# Fitting a Nanobody to Ribosome-Binding Factor A

The surface this nanobody covers on bacterial ribosome-binding factor A combines β-strands bearing threonines and a leucine with neighbouring loops and helices that present a tryptophan and several charged side chains. All structures and binding effects described here are computed, not measured.

Target sequence: MLTDYKRRDRIGELLREKIALILLRKSRDPRLQQITITSVAISDDLRRAKVYYLTRGQEAEVPANQKALQKASGFIKQELAQEHILRVMPELIFQLDDSWRRGERVDSLLRRLGQESTPPDDSQGSS

Starting nanobody: EVQLVESGGGLVQAGGSLRLSCVASGITDGLWGMAWYRQPPGNERDWVATILDDRAAYADSVKGRFTVSRDNAKNTLYLQMNSLEPEDTATYYCWDIPRRIWGQGTLVTVSS

Modelled complex:
């Protein structure tokens, strides 16, 4: 149980990093360039990945951003498959991140850092 | 290379006020999503406030006393802290949400 949680959490962070890079460097759609991927939660069976995001601008623009992400899902999966993170590509479920109103996303990151016992040193804290 | 530097901390009496600053360098697209956290002595880092574009949210313990704001012309995030209490004693950190970068922290001590 604990080992599976650490593995899924590590996979989620790898997916977040790679999806963020794909959107930044490989998409020409301006709607996708305004998106920040904040976390990825992968299901227990590794078949679904909930991809949380924030976007600049007004909340009224969220439906268009959501639609652009959904249309790009195949492209994102194709690029992501080249990273060999998982044997079977999960379904990507994009969801607007509203945890910023409660500070929850950073708390999850801080728990990971505490478990790794990484010191808060700018020379070593960047890994 | 982006760096965040907090300042404005110090020793203040209960009931007093301080304004913290977080100056960002190496930024080209502004500070649209930022947060303040604090770490009381011997405790874990706690969320204080977040600003996303023009929207702000606050921890219950600071609502009505603290105000987050920013000046995009100066790439600076602010935390105005009023009616300070000894429980507000902590090292305060700014956090850039999209870039996932912490500042170094500034110490606030509130004496009774």
């Amino acid at each position: 149980m604990l080992t599976d949680y650490k593995r899924r959490d590590r996979i989620g962070e790898l997916l977040r990093e790679k999806i963020a890079l794909i959107l930044l460097r490989k998409s020409r759609d301006p709607r996708l360039q305004q998106i920040t991927i904040t976390s990825v939660a992968i299901s227990d069976d590794l078949r679904r990945a909930k991809v949380y995001y924030l976007t600049r601008g007004q909340e009224a623009e969220v439906p268009a951003n959501q639609k652009a992400l959904q249309k790009a899902s195949g492209f994102i999966k194709q690029e992501l498959a080249q990273e060999h993170i998982l044997r079977v590509m999960p379904e990507l479920i994009f969801q607007l991140d509203d945890s910023w109103r409660r500070g929850e996303r950073v708390d999850s990151l801080l728990r990971r850092l505490g478990q790794e016992s990484t010191p808060p040193d700018d020379s070593q804290g960047s890994s | 290379e982006v760096q965040l530097v907090e300042s404005g901390g110090g020793l203040v009496q209960a009931g007093g006020s301080l304004r913290l600053s977080c100056v960002a360098s190496g930024i080209t697209d502004g500070l649209w999503g930022m947060a303040w956290y604090r770490q009381p002595p011997g405790n874990e880092r706690d969320w204080v406030a977040t600003i996303l574009d023009d929207r702000a949210a606050y921890a219950d313990s600071v609502k009505g006393r603290f105000t987050v704001s920013r000046d995009n012309a100066k790439n600076t995030l602010y935390l105005q802290m009023n009616s300070l209490e000894p429980e507000d004693t902590a090292t305060y950190y700014c956090w850039d949400i999209p870039r996932r970068i912490w500042g170094q922290g500034t110490l606030v001590t509130v004496s009774s």

Residues are numbered sequentially along each chain, not by an antibody scheme. Each round alters the parent sequence, the best design up to that point.

## Round 1: W32S/T50I/I97V

In the binder, Trp32 of CDR1 rests against target Thr55 and Arg56, Thr50 of CDR2 hydrogen-bonds to the backbone of target Trp100, and Ile97 of CDR3 grazes target Leu54. The predicted effect is strongly negative, and the parent stays. No reliable pose emerges, plausibly because serine gives up a broad aromatic surface and isoleucine lacks a hydroxyl for hydrogen bonding.

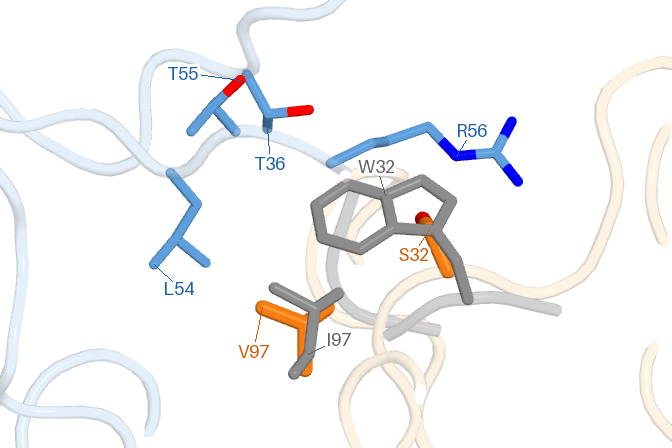
W32S and I97V, overlaid on the parent pose near target Leu54, Thr55 and Arg56, with old side chains gray, new ones orange and target residues blue. Dashes in these pictures mark polar contacts in a single prediction; only those that persist from model to model count as bonds in the text.

## Round 2: D29Y/R55Q

Binder Asp29 makes a backbone hydrogen bond with target Arg56. Binder Arg55 forms a salt bridge with target Glu59 and touches Trp100, but lies near the target's like-charged Arg101. Predicted affinity is much lower, so the pair is discarded. The complex cannot be modelled with confidence, leaving each substitution's share unknown.

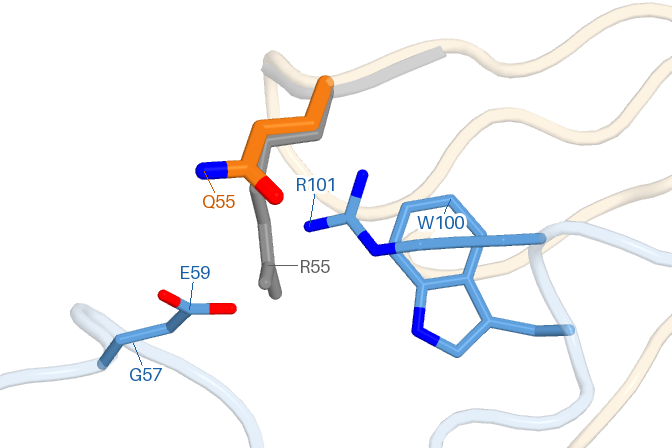
R55Q, overlaid on the parent pose beside target Glu59, Trp100 and Arg101.

## Round 3: L52E/D53G/R100G

Binder Leu52 contacts target Leu54 and Trp100, while binder Asp53 hydrogen-bonds to the backbone of target Gly57. In CDR3, Arg100 pairs with target Glu13 and lies against target Arg16. The set is predicted to impair binding severely and is dropped. No dependable pose remains; charge on a hydrophobic patch and a lost salt bridge are both plausible costs.

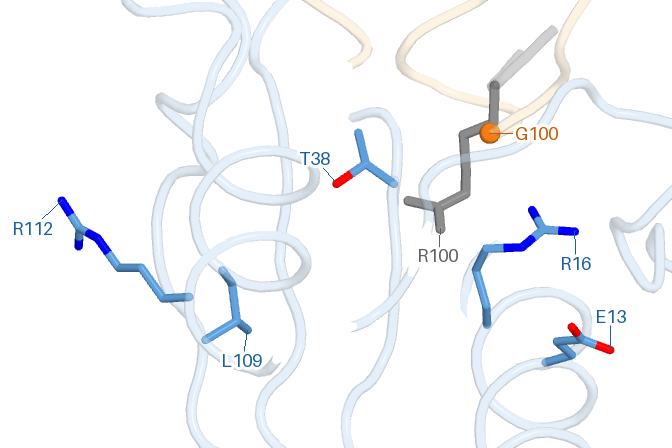
R100G near target Glu13 and Arg16.

## Round 4: G33A/T50S/R55Q

Binder Gly33 has no lasting contact, Thr50 bonds to target Trp100, and binder Arg55 sits near target Glu59 and Arg101. The predicted effect is positive, and this variant becomes the parent sequence.

The pose shifts: Ala33 brushes target Leu54, Ser50 keeps the backbone hydrogen bond, and Gln55 hydrogen-bonds to target Arg101. Trading charge repulsion for a neutral hydrogen bond may repay the lost salt bridge. However, R55Q also appears in the unfavourable round 2, and no substitution can be credited alone.

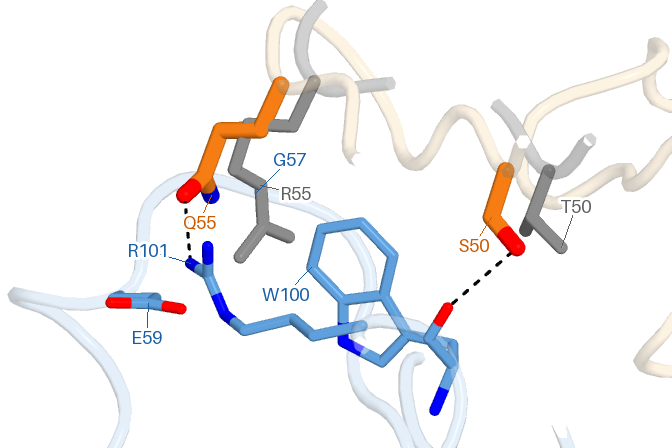
R55Q and T50S with target Glu59, Trp100 and Arg101.

## Round 5: S50N/L52R/D53T

CDR2 residues Ser50 and Asp53 bond to the target backbone at Trp100 and Gly57, respectively, and Leu52 covers target Leu54 and Trp100. Predicted affinity is far lower, and the parent is retained.

Asn50 preserves its bond, and Arg52 and Thr53 bond to the backbones of target Thr55 and Arg56. Binder Asp29 and Gln55 also gain polar contacts. The leucine's packing disappears, though, suggesting that polar bonds, which must compete with water, do not make up for it.

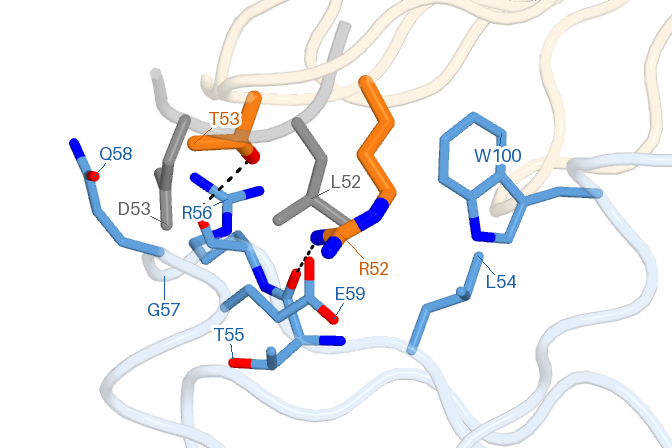
L52R and D53T among target Leu54, Thr55, Arg56 and Trp100.

## Round 6: L52E/D53L/A57P

Binder Leu52 and Asp53, next to target Leu54 and Gly57, change together with binder Ala57, which touches target Arg101. A large negative effect is predicted, and none is kept. The pose is uncertain, but glutamate probably suits the hydrophobic patch poorly, and proline may distort the CDR2 backbone.

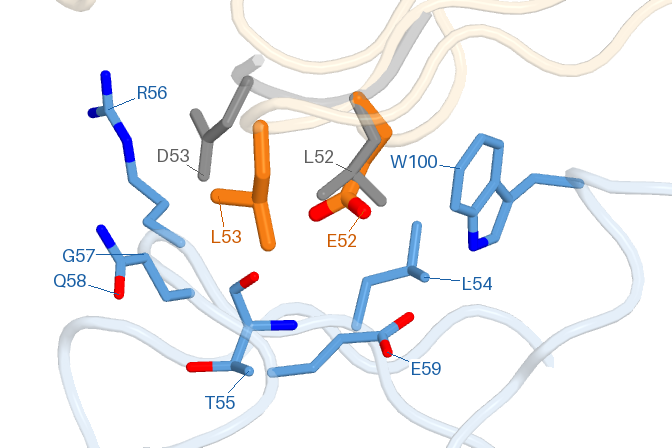
D53L and L52E, overlaid on the parent pose near target Leu54, Gly57 and Trp100.

## Round 7: S50R/L52M

Binder Ser50 and Leu52 both lie against target Trp100. Replacing them is predicted to impair binding greatly, so the parent stands. No convincing complex forms. Methionine stays hydrophobic, making the long, charged arginine the likelier culprit, although the two are not separated.

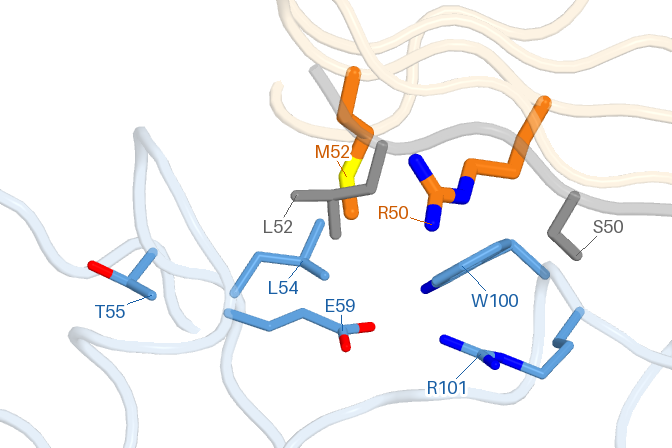
L52M and S50R beside target Leu54 and Trp100.

## Round 8: W95Y/I97F/R100E

In CDR3, Trp95 now has no steady contact, Ile97 skims target Leu54 and Trp100, and Arg100 pairs with target Glu13. The variant has much lower predicted affinity and is set aside. Its placement is unresolved, but reversing the charge at binder position 100 could turn attraction to Glu13 into repulsion.

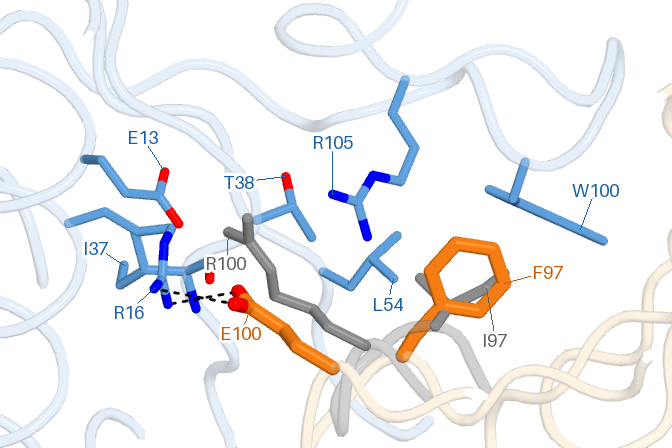
R100E and I97F with target Glu13, Arg16, Leu54 and Trp100.

## Round 9: L52F/A57K

Binder Leu52 meets target Leu54 and Trp100, and binder Ala57 meets target Arg101. The predicted effect is sharply negative, leaving the parent in place.

Phe52 keeps both partners, while Lys57 touches Trp100 and brings positive charge against Arg101. The pose moves, and binder Gln55 loses its bond to Arg101 as binder Arg100 loses its packing against target Arg16. Repulsion and added bulk may both contribute.

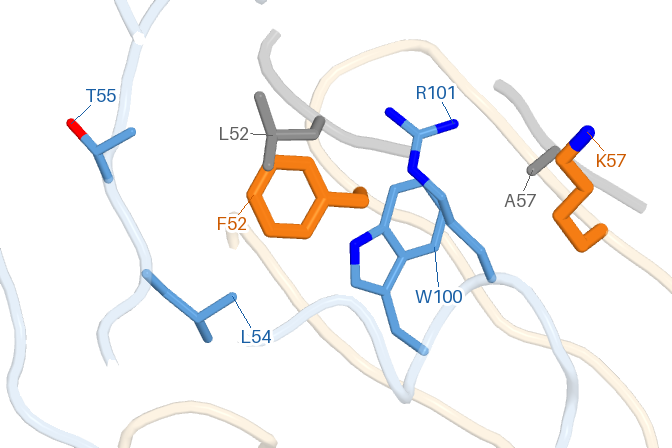
L52F and A57K against target Leu54, Trp100 and Arg101.

## Round 10: D29L/W32Y

In CDR1, Asp29 bonds with target Arg56, and Trp32 spans target Thr36, Leu54, Thr55 and Arg56. Predicted affinity falls steeply, and the pair is rejected. No trustworthy pose results. Tyrosine may cover this surface less fully than tryptophan, and leucine removes a negative charge near the arginine.

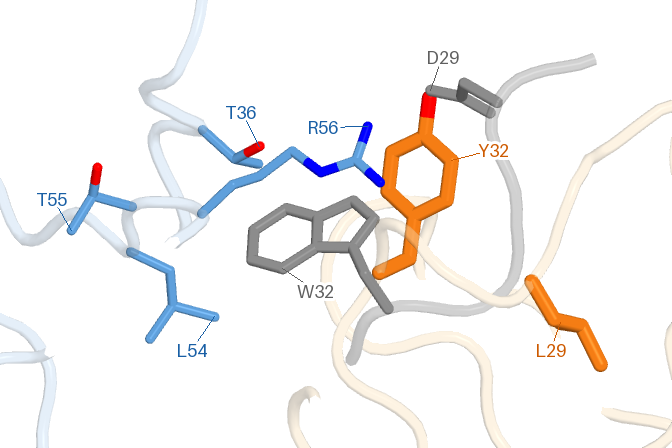
W32Y and D29L, overlaid on the parent pose near target Thr36, Leu54, Thr55 and Arg56.

## Round 11: A33M/R100N

Binder Ala33 only just reaches target Leu54, while binder Arg100 holds the salt bridge to target Glu13. These substitutions are predicted to impair binding heavily and are not kept.

In a shifted pose, Met33 contacts target Leu54, Trp100 and Leu109, and Asn100 contacts target Leu110. The salt bridge is gone, binder Trp32 leaves target Thr55, and binder Pro98 leaves target Thr36. The new packing seems to come at the expense of more useful contacts.

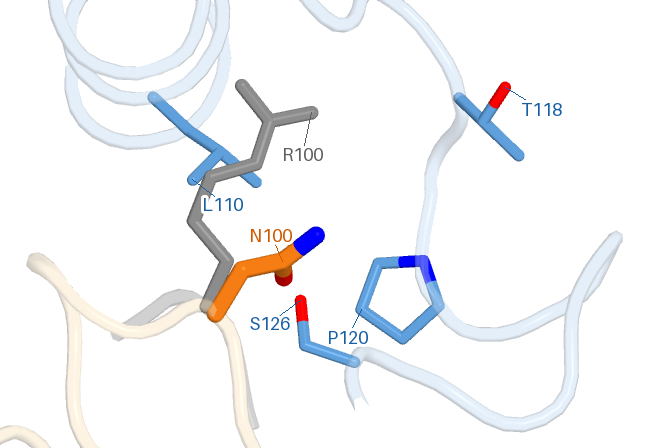
R100N near target Leu110, with the parent binder overlaid on the new pose.

## Round 12: S50R/R100D

Binder Ser50 bonds to target Trp100, and binder Arg100 to target Glu13. Predicted affinity is far below that of the parent, which remains. There is no reliable pose to inspect, but crowding at Trp100 and an acid facing Glu13 would echo rounds 7 and 8.

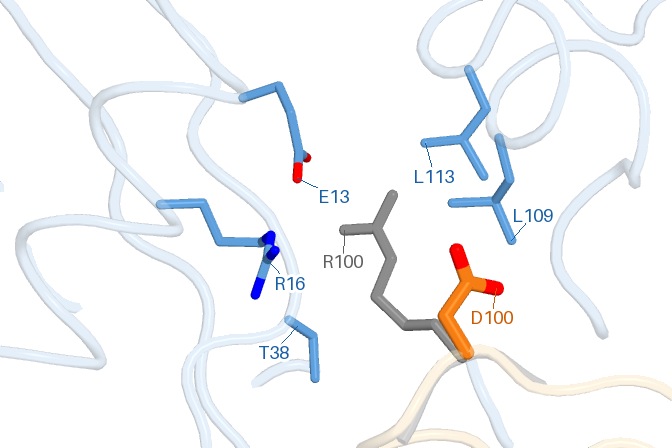
R100D, overlaid on the parent pose beside target Glu13 and Arg16.

## Round 13: D29Q/L52F/R100W

Binder Asp29, Leu52 and Arg100 engage target Arg56, Trp100 and Glu13, respectively. The predicted effect is strongly negative, and the parent is unchanged. No clear binding mode appears. Tryptophan cannot form arginine's salt bridge, which may matter, but all three CDRs change at once.

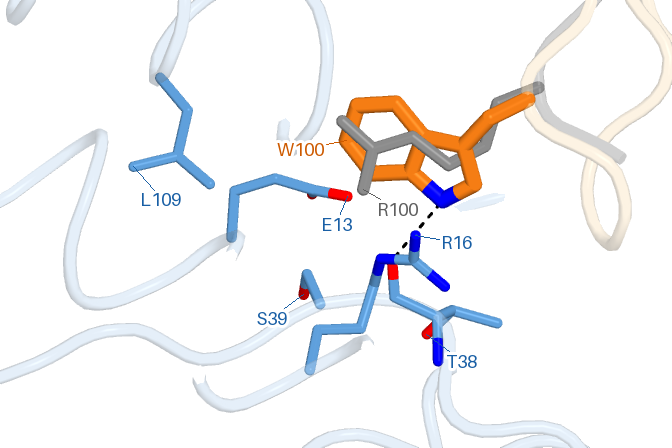
R100W with target Glu13, Arg16 and Thr38.

## Round 14: S50M/A57W

The binder's small Ser50 and Ala57 sit against target Trp100 and Arg101. Enlarging them is predicted to impair binding severely, so both stay as they were. The variant finds no settled pose, perhaps because bulky groups hold CDR2 away from this helix.

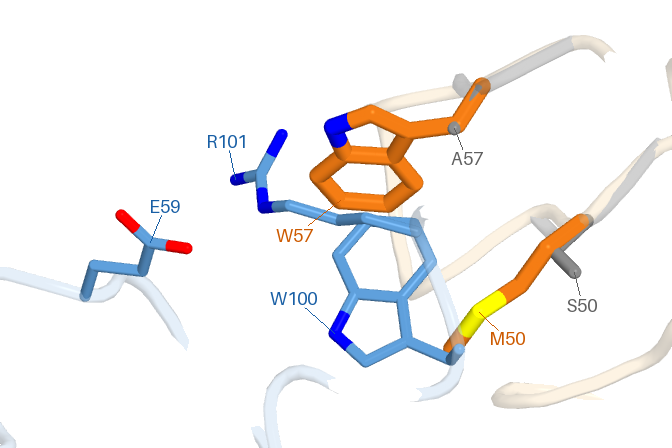
S50M and A57W, overlaid on the parent pose near target Trp100 and Arg101.

## Round 15: S50T/A56T/P98Q

Binder Ser50 bonds to target Trp100, binder Ala56 grazes that residue, and binder Pro98 rests on target Thr36. Predicted affinity is lower, and the parent is kept.

Thr56 and Gln98 retain those contacts, and binder Ala57 gains one with Trp100. Thr50 still touches Trp100 but lacks the hydrogen bond. That loss may contribute, although threonine makes the bond in the starting design, so context evidently matters.

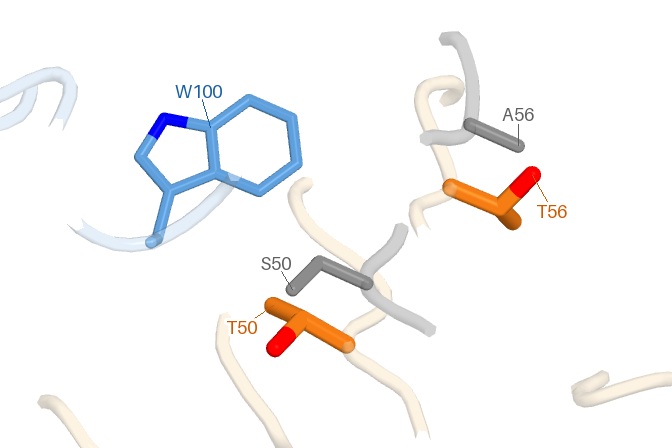
S50T and A56T beside target Trp100.

## Round 16: S50F/L52F/D53A

In CDR2, Ser50 and Leu52 contact target Trp100, and Asp53 bonds to target Gly57. The predicted effect is large and negative, so the set is dropped. With no credible pose, the cause is uncertain, though two phenyl rings may overfill the space around Trp100.

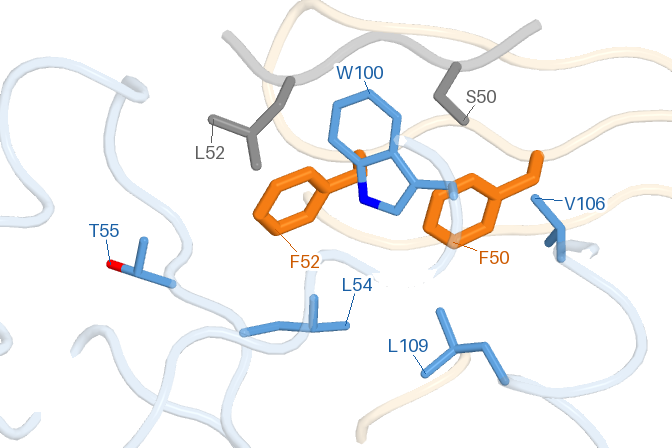
L52F and S50F near target Leu54, Trp100 and Val106.

## Round 17: D53G/I101T

Binder Asp53 hydrogen-bonds to the backbone of target Gly57, whereas Ile101 in CDR3 has no persistent contact. The pair is predicted to improve binding and enters the parent sequence.

Neither new residue touches the target steadily, so their own contacts do not explain the gain. Elsewhere, binder Asp29 exchanges its backbone hydrogen bond with target Arg56 for a salt bridge, a possible indirect benefit. D53G also occurs in round 3, hinting that its companions cause the loss there.

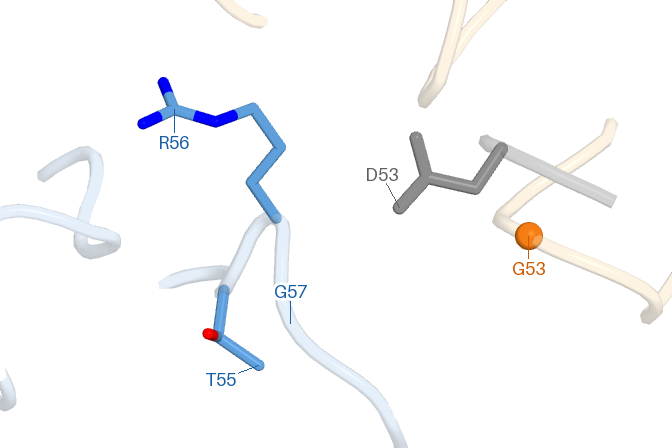
D53G beside target Thr55, Arg56 and Gly57.

## Round 18: S50L/A57R/P98F

Binder Ser50, Ala57 and Pro98 contact target Trp100, Arg101 and Thr36, respectively. Predicted affinity is much lower, and the new parent holds. The model cannot place the variant reliably. Added bulk, a missing hydroxyl and positive charge beside Arg101 are all possible reasons.

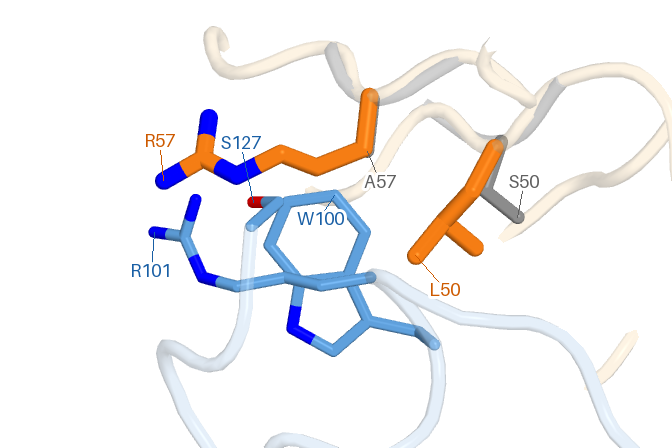
A57R and S50L, overlaid on the parent pose near target Trp100 and Arg101.

## Round 19: D29G/S50T/L52Y

Binder Asp29 now pairs with target Arg56, while binder Ser50 and Leu52 touch target Trp100. The substitutions are predicted to impair binding greatly and are not adopted. No dependable pose is found; glycine forfeits the salt bridge, and tyrosine may fit poorly where leucine sits.

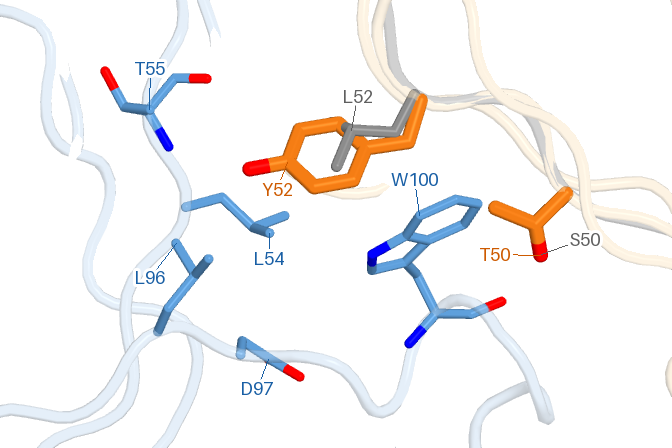
L52Y and S50T, overlaid on the parent pose near target Leu54 and Trp100.

## What the target wants from a binder

The best design comes from round 17 and carries G33A/T50S/D53G/R55Q/I101T. Its predicted affinity is far higher than that of the starting nanobody, and its interface is modelled with moderate confidence.

Final nanobody: EVQLVESGGGLVQAGGSLRLSCVASGITDGLWAMAWYRQPPGNERDWVASILGDQAAYADSVKGRFTVSRDNAKNTLYLQMNSLEPEDTATYYCWDIPRRTWGQGTLVTVSS

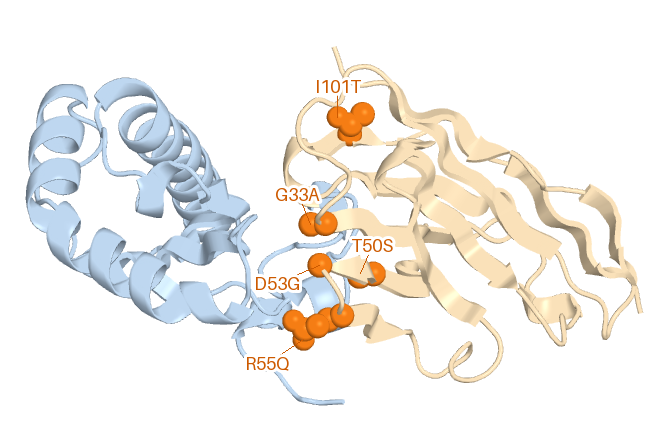
The final complex, with the target pale blue, the binder pale orange and side chains that differ from the start as orange spheres.

Because substitutions always come in groups, preferences at single positions are inferences. Around target Trp100 and Arg101, the predictions favor a compact CDR2: a small hydrogen-bonding serine at 50, hydrophobic leucine at 52, neutral polar glutamine at 55 and alanine at 57. Framework Trp47 and Tyr37 extend this contact along target residues 101 to 104.

In CDR1, they favor acidic Asp29 facing target Arg56, the broad ring of Trp32 across the strands, and a small residue at 33. In CDR3, they favor Pro98 against target Thr36 and positively charged Arg100 paired with target Glu13. The side-chain hydrogen bond at binder position 53 appears dispensable.

The predictions disfavor bulk at binder positions 50 and 57, positive charge beside target Arg101, charged or aromatic replacements for binder Leu52, and removal of binder Arg100.